Side-chain swaps in a minibinder for an SRPBCC domain-containing protein

The target was an SRPBCC domain-containing protein from Bacillota.

Target sequence: MNVQYRTDNTHAHQTISIDITSNTSHVFKLLGTTTGIKQWFPELSFEEEREGSRLVFDLGNGQYEYFNITSYEPNNHIAFTWAEGNVDFILEDKGDTITLTFKESLPYMFQAIAKDFTGWYFQIQSVKKLAETGQPLSKSDFDFESKSKEVEESLK

Starting binder sequence: MSEEELEELNKKVEEFMQKMIDKKKKDGLTKEEAKEYLKEFLEETKGGESKVVLRIKIFLFFLLRD

This is the structural model for those sequences.
Amino acid sequence: MNVQYRTDNTHAHQTISIDITSNTSHVFKLLGTTTGIKQWFPELSFEEEREGSRLVFDLGNGQYEYFNITSYEPNNHIAFTWAEGNVDFILEDKGDTITLTFKESLPYMFQAIAKDFTGWYFQIQSVKKLAETGQPLSKSDFDFESKSKEVEESLK
Amino acid sequence: MSEEELEELNKKVEEFMQKMIDKKKKDGLTKEEAKEYLKEFLEETKGGESKVVLRIKIFLFFLLRD
């Protein structure tokens, strides 16, 4: 797994590249369908599974927030807004494995960028484990505070 | 909202997030406890903006994954 951090005048960026022993069709269903995404991110669902539709974040108590689906290419690419930023999931078939490249870009006005990058760092690993074993990452498999401090240092 | 008011709110959000990290380490933190702490935070900050609520909810999801 490779992780790169980059900053520019307006945004911070995280790029994660991870190999998964699976196929693009299986992994894409985990990313691009309500049934799939709820297995590793229960608060999320899709209004419609297509470009131009919305992801729904369930805030609880009948409150919802919406993200715009900016790209939806079955087996290849899904992208959506993430608050004031964006995320991209890019699948590349390698034969016996696939490569998932995750790109996240957040503007500096976004509160707690390093914590959001840390969250997605573990969520991408959860997608890999789910695809390979049928189980997402468990709570005991990660140290959020330690990773968040490392990300803060990398964004300096 | 003024720049000073936004800056003060951001500081309170950072303090809240750090408080939740610390509580998880010390005693553990359940989703139900986090909801109560968030409710108290929102009352102290007079409801907060929906974008602030979203950011805190995303953070709590990441912190408290099952």

All structures and outcomes described here were computed predictions, and none was measured in an experiment.

Binding after R55W and F59Y, both in the binder's third helix, was predicted to be far worse than that of the starting design, which remained the incumbent. Arg55 had formed a salt bridge with target Glu84 and rested on Phe110, while Phe59 had lain against target Lys115 and Phe144. The variant could not be placed reliably on the target. Lost charge pairing or added bulk may have been responsible.

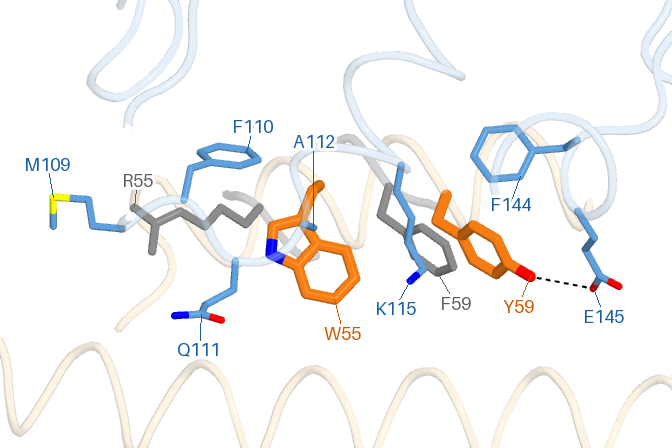
R55W and F59Y near target Phe110, Lys115 and Phe144, with old side chains gray, new ones orange and target residues blue. Throughout, dashed lines are the polar contacts of just the one model drawn; the description keeps to bonds found in a majority of the models.

A variant carrying K51H and K57I in the third helix roughly matched the incumbent in predicted binding and was not kept. His51 only grazed target Glu84, with which Lys51 had formed a salt bridge. Ile57 still touched target Leu59 but could not hydrogen-bond to its backbone as the lysine had. Neither polar link appeared essential.

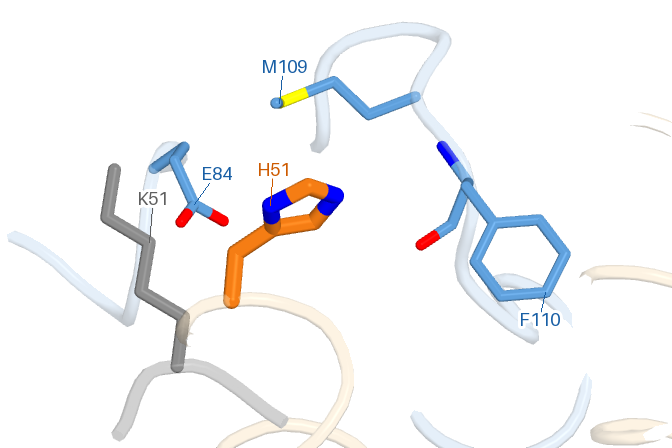
K51H beside target Glu84, Met109 and Phe110.

With N10D in the first helix and R55H in the third, the target was engaged better in the model, and both swaps were carried forward. Asp10 hydrogen-bonded to target Gln111, where Asn10 had simply packed. His55 replaced the salt bridge to target Glu84 with a hydrogen bond, stayed against Phe110, and reached Gln111, packing there and bonding to its backbone. A closer hold on Gln111 may have explained the gain, though neither swap could be credited alone.

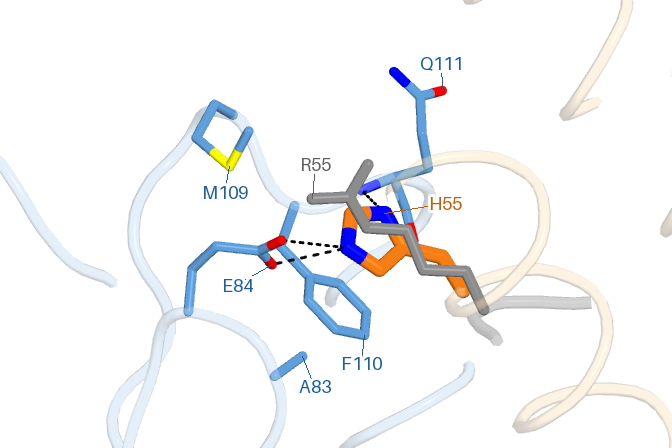
R55H among target Glu84, Phe110 and Gln111.

The variant with L54T in the third helix and D66Q at the C-terminus was computed to be an impaired binder. Leu54 had spanned target Leu59, Glu65, Phe67 and Ala83, whereas the smaller, more polar threonine reached only Glu65. Gln66 settled against target Phe142 and Phe144, while Asp66 had merely skirted Leu137, Ser138 and Lys139. That new packing apparently did not make up for the leucine.

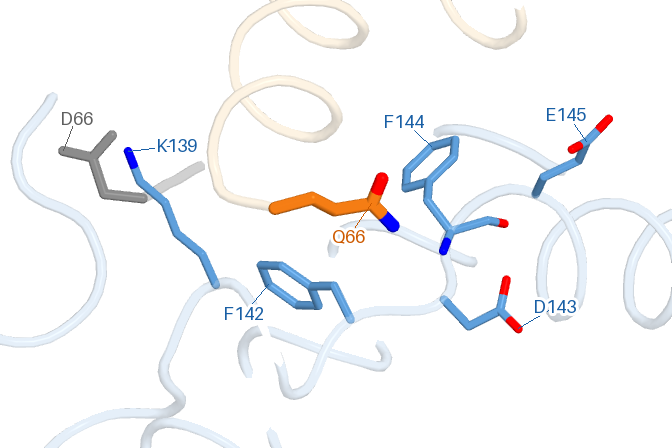
D66Q near target Lys139, Phe142 and Phe144, with the old binder laid onto the new pose.

With E14W in the first helix and R65L in the terminal loop, the binder was expected to bind worse than the incumbent. Trp14 hydrogen-bonded to target Glu152, removing a like-charge pairing but also Glu14's salt bridge to Lys115. Leu65 touched target Lys139, giving up the arginine's salt bridge to Glu43, hydrogen bond to Gln123 and packing against Phe41. The lost charge pairs were a plausible cost.

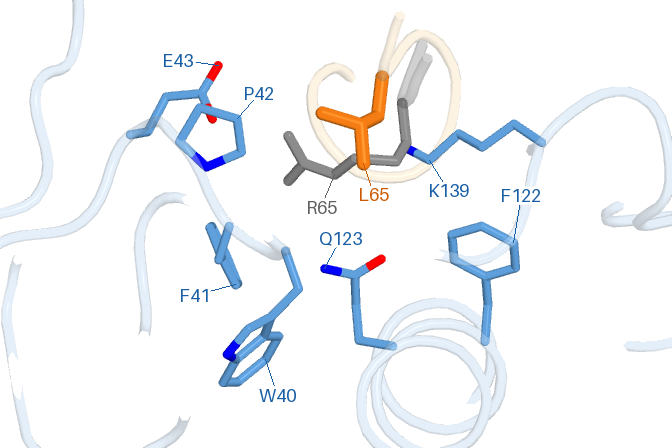
R65L with target Phe41, Glu43, Gln123 and Lys139.

When F61N and F62R were introduced into the third helix, the prediction was a large impairment. Asn61 kept contact with target Glu43 and Phe57 but lost Leu59. Phe62 had occupied a site lined by target Phe41, Trp82, Asp116, Gly119, Trp120 and Gln123. Arg62 paired with Asp116 and hydrogen-bonded to Gln123 but lost the aromatic neighbors, suggesting that polar bonds were a poor substitute for a ring there.

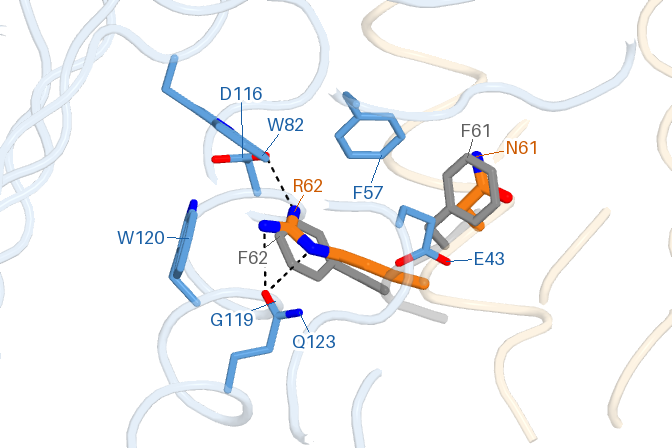
F61N and F62R among target Glu43, Phe57, Asp116, Trp120 and Gln123.

Modelled binding after S50G and I58A, both in the third helix, was far worse than the incumbent's. Ser50 had made no lasting contact, but Ile58 had sat against target Phe57 and Trp82. No dependable arrangement emerged for the variant. Alanine may have been too short to cover those rings, and the flexible glycine may also have loosened the helix.

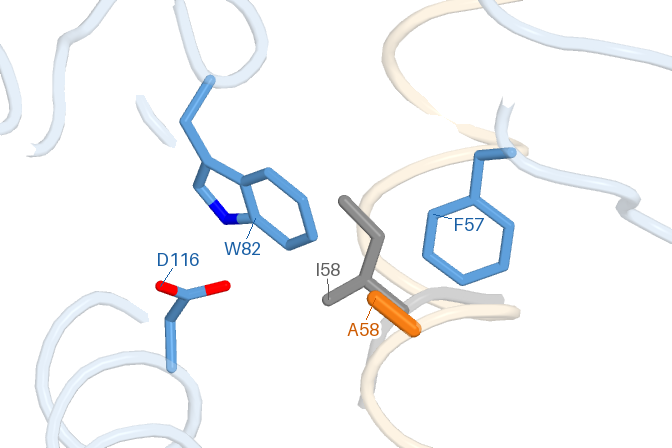
I58A beside target Phe57, Trp82 and Asp116.

Carrying H55K and K57I, the binder performed about as well as the incumbent in the prediction, and neither swap was adopted. Lys55 formed a salt bridge with target Glu84, lay on Phe110 and hydrogen-bonded to Gln111, preserving the histidine's partners, which probably explained the tolerance. Ile57 lost the lysine's hydrogen bond to target Gln63 and only brushed Leu59.

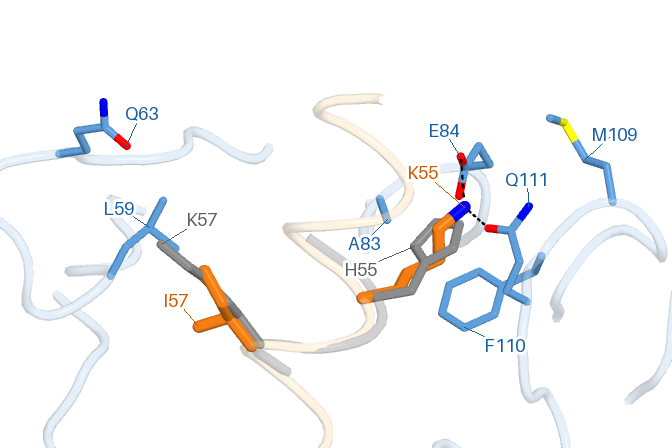
H55K and K57I with target Leu59, Gln63, Glu84, Phe110 and Gln111.

With H55K and F62K in place, predicted engagement of the target was far worse than by the incumbent. The complex was too uncertain for new contacts to be read. Because Lys55 had been tolerated in the preceding variant, suspicion fell on Lys62, which offered a flexible, charged chain to the target site around Phe41 and Trp120.

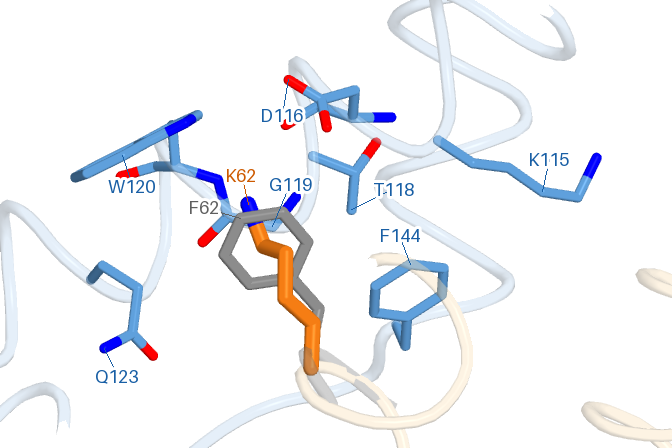
F62K near target Asp116, Trp120 and Gln123, with the variant laid onto the earlier design's pose.

For the variant combining I21L in the first helix with F62G, the computed verdict was severe impairment. Ile21 had packed against target Lys115, Phe144 and Glu145, and no trustworthy structure showed whether leucine could do likewise. Glycine at binder position 62 seemed the greater disturbance, since it removed the whole side chain from the aromatic site and is a poor helix former.

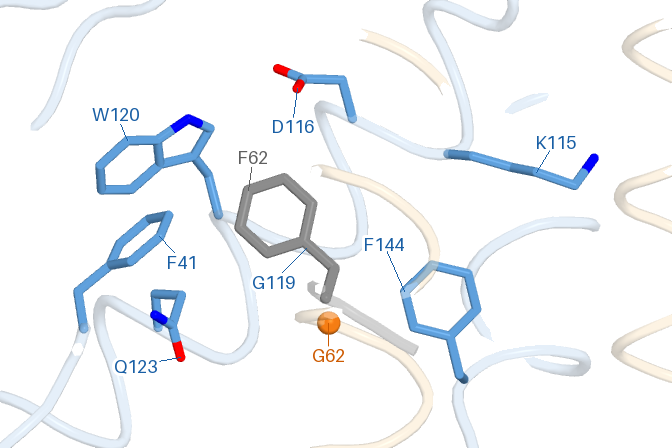
F62G with target Phe41, Gly119, Trp120 and Gln123.

With I21Y and R65L, the binder was expected to hold the target far less well than the incumbent did. Tyr21 kept the isoleucine's target partners, so its contacts revealed no obvious penalty. Leu65 lay against target Gln123 and Phe142 without the arginine's salt bridge to Glu43. The recurrence of R65L in a design predicted to be weaker hinted that the arginine mattered, although the bulkier tyrosine could also have contributed.

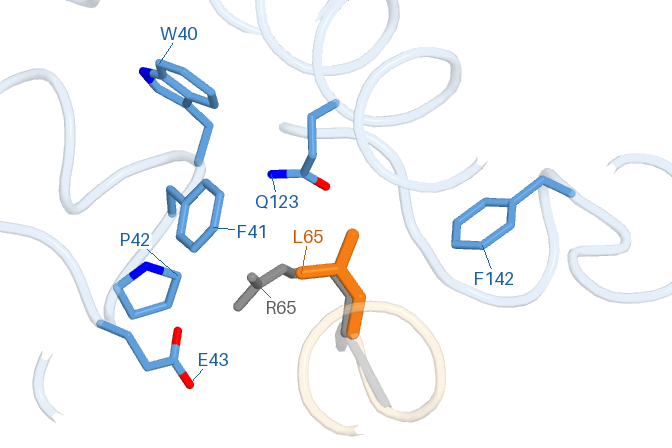
R65L near target Glu43, Gln123 and Phe142.

When M17I in the first helix was introduced with K57I, the modelled result was a steep decline in binding. Met17 had rested on target Ala112 and Lys115, and Lys57 had engaged target Leu59 and Gln63. The variant's position could not be established. As K57I had twice been tolerated in other pairings, the likelier cause was the exchange of a long, pliable methionine for a shorter, branched side chain.

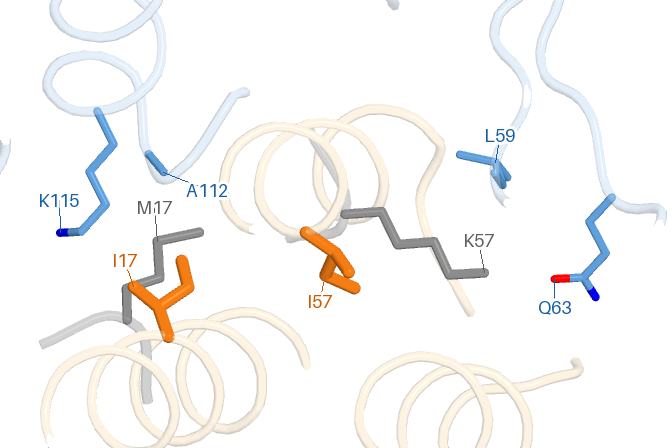
M17I and K57I with target Leu59, Gln63, Ala112 and Lys115.

Predicted binding after E14L and I21Y fell far below that of the incumbent. Leu14 still touched target Ala112 but could not form the salt bridge to Lys115. Tyr21 stayed against target Phe144 and Glu145 but, this time, lost Lys115. The first helix may have suffered from the missing charge pair, from a ring too large for position 21, or from both.

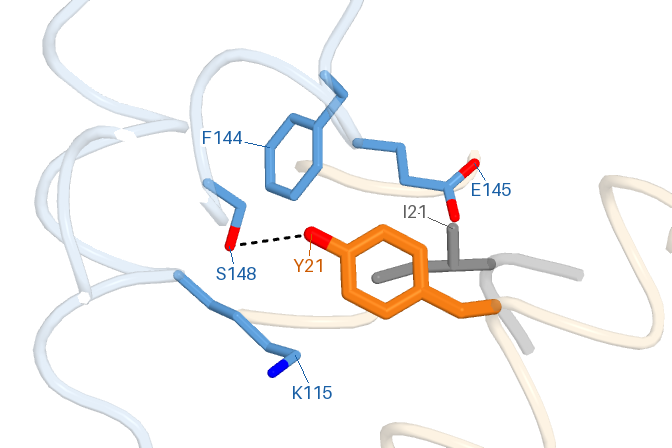
I21Y beside target Lys115, Phe144 and Glu145.

A variant bearing E14Q and K24W in the first helix underperformed the incumbent in computed binding. Gln14 stayed on target Ala112 and turned the salt bridge with Lys115 into a hydrogen bond. Trp24 packed against target Lys139, which Lys24 had scarcely reached, while binder Asp10 lost its bond to target Gln111. The result was consistent with a preference for negative charge at position 14, without isolating it.

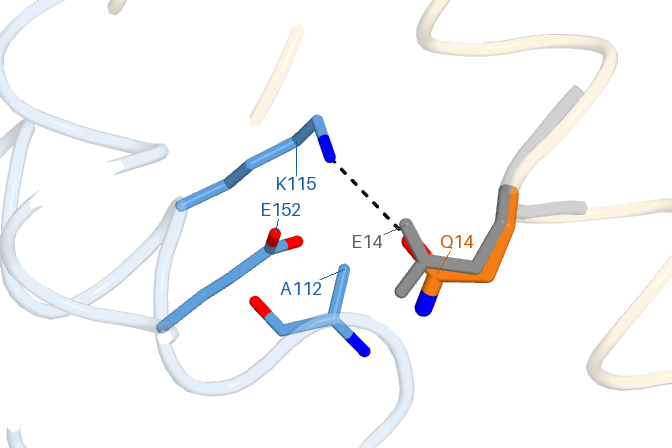
E14Q with target Ala112, Lys115 and Glu152.

With K31H in the second helix and D66E at the C-terminus, the target was engaged worse in the model. His31 lost the lysine's faint contact with target Glu43, and Glu66, like the aspartate, only skimmed target Leu137 and Lys139. Elsewhere, binder Leu54 and Phe62 parted from target Leu59 and Trp82, respectively. These small shifts did not clearly explain the decline.

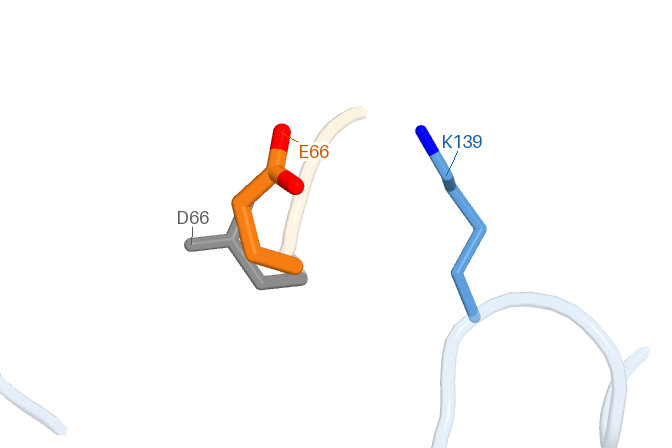
D66E beside target Lys139.

The variant pairing K25N in the first helix with F62E was computed to be a greatly impaired binder. Asn25 reduced the lysine's salt bridge with target Glu145 to a hydrogen bond. Glu62 lay against target Gly119 and Gln123, bonding to the latter, but left Phe41, Trp82, Asp116 and Trp120. An acid probably suited neither the aromatic lining nor the nearby aspartate, and the outcome echoed those with arginine, lysine and glycine at this position.

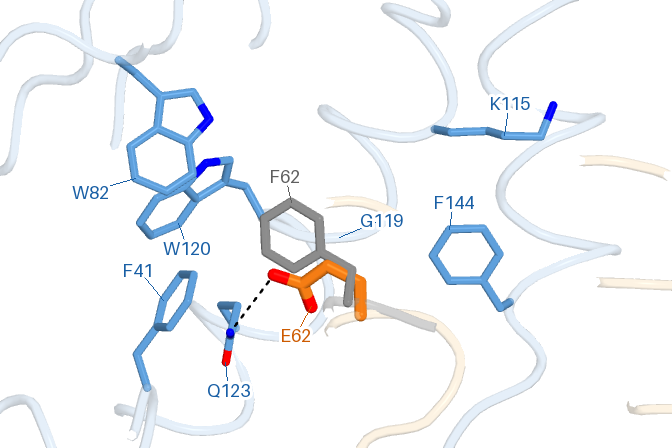
F62E near target Phe41, Trp82, Gly119, Trp120 and Gln123.

With V52T and F61A in the third helix, the binder was expected to bind the target better, and this variant became the incumbent. Threonine, similar to valine in shape, turned packing against target Gln111 into a hydrogen bond. Ala61 kept target Glu43 but gave up Phe57 and Leu59. Binder His55 gained a further bond to Gln111, and binder Lys51 packed against target Met109 and bonded to its backbone. The richer network on this target loop may have helped, as may removal of the ring; the swaps were not tested apart.

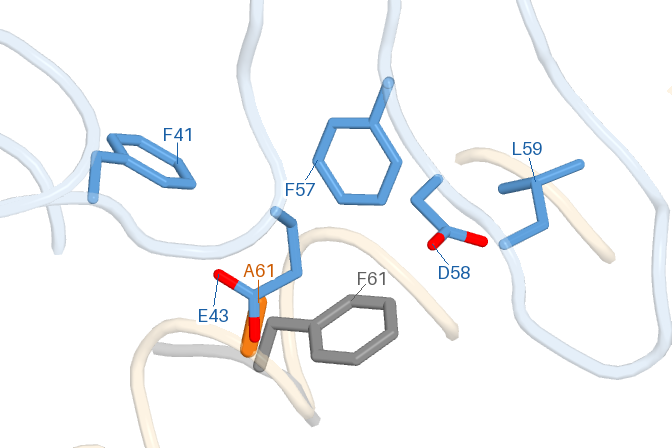
F61A beside target Phe41, Glu43, Phe57 and Leu59.

When K24E and D66N were introduced, predicted binding was essentially unchanged, and the incumbent stayed. Glu24, in the first helix, packed against target Lys139 and formed a salt bridge with it, whereas Lys24 had only grazed Phe142. The terminal Asn66 hydrogen-bonded to the same target lysine, which Asp66 had held backbone to backbone. The new charge pair brought no evident gain, perhaps because water competes well for such partners.

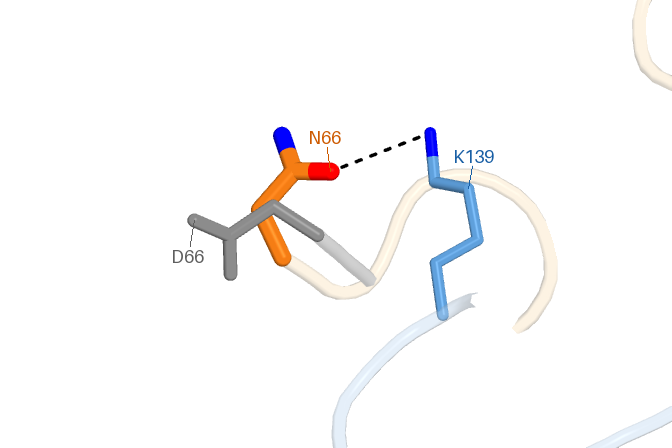
D66N beside target Lys139.

Modelled binding after K35D in the second helix and K51R in the third was on par with that of the incumbent, and neither swap was retained. Lys35 had barely reached target Asn61, and Asp35 had no consistent partner. Arg51 reproduced the lysine's packing against target Met109 and Gln111 and its bond to the Met109 backbone. A peripheral swap and a conservative one apparently left the interface much as it was.

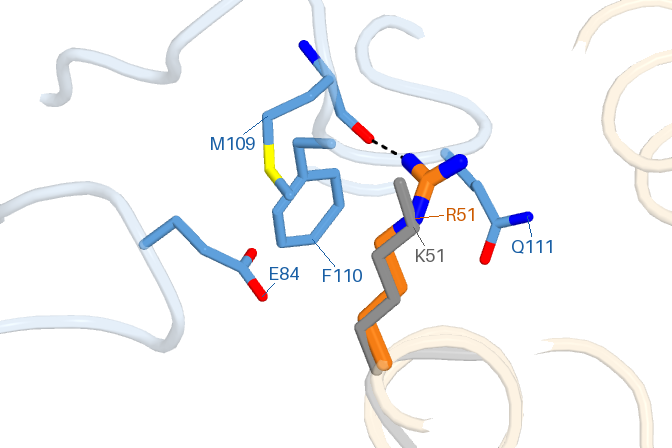
K51R among target Glu84, Met109, Phe110 and Gln111.

The best design overall carried N10D, V52T, R55H and F61A. It was predicted to bind far better than the starting design, and its interface was modelled with confidence.

Final binder sequence: MSEEELEELDKKVEEFMQKMIDKKKKDGLTKEEAKEYLKEFLEETKGGESKTVLHIKIFLAFLLRD

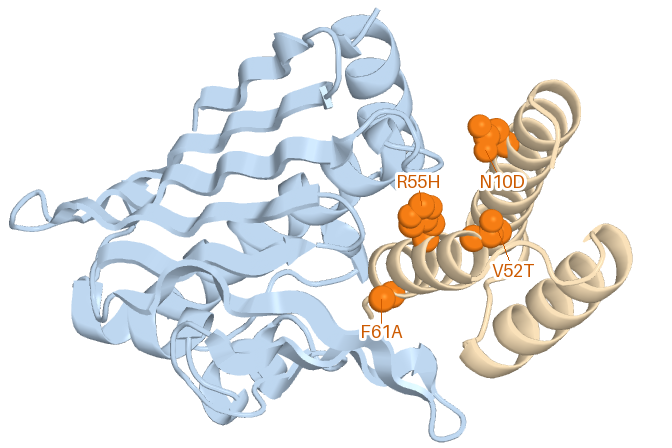
The whole final complex, with the target pale blue, the binder pale orange and the side chains that differ from the start as orange spheres.

The predictions favored a binder whose third helix laid nonpolar side chains on the target's aromatic surface. The strongest case was binder Phe62, in the site around target Phe41, Gly119 and Trp120: every variant that put a charged residue or glycine there fared far worse, although each carried a second swap. Binder Ile58 on target Phe57 and Trp82, Leu54 on target Phe67, and Phe59 on target Phe144 also seemed best kept at their size and free of polar groups. Not every ring was needed, since the best design had alanine at position 61.

Beside this core, the predictions favored compact polar side chains that could hydrogen-bond to target Gln111, supplied by binder Asp10, Thr52 and His55. Position 55 did well with histidine or lysine, each reaching target Glu84, Phe110 and Gln111. In the first helix, the favored designs kept the flexible Met17 and the aliphatic Ile21 against target Lys115. They also kept two salt bridges, from binder Glu14 to target Lys115 and from binder Arg65 to target Glu43, while positions 51 and 57 allowed more freedom. With the caution that swaps always came in pairs, the predictions argued against shrinking or charging the nonpolar core, placing large rings at positions 21 or 55, branching position 17, and giving up either of those salt bridges.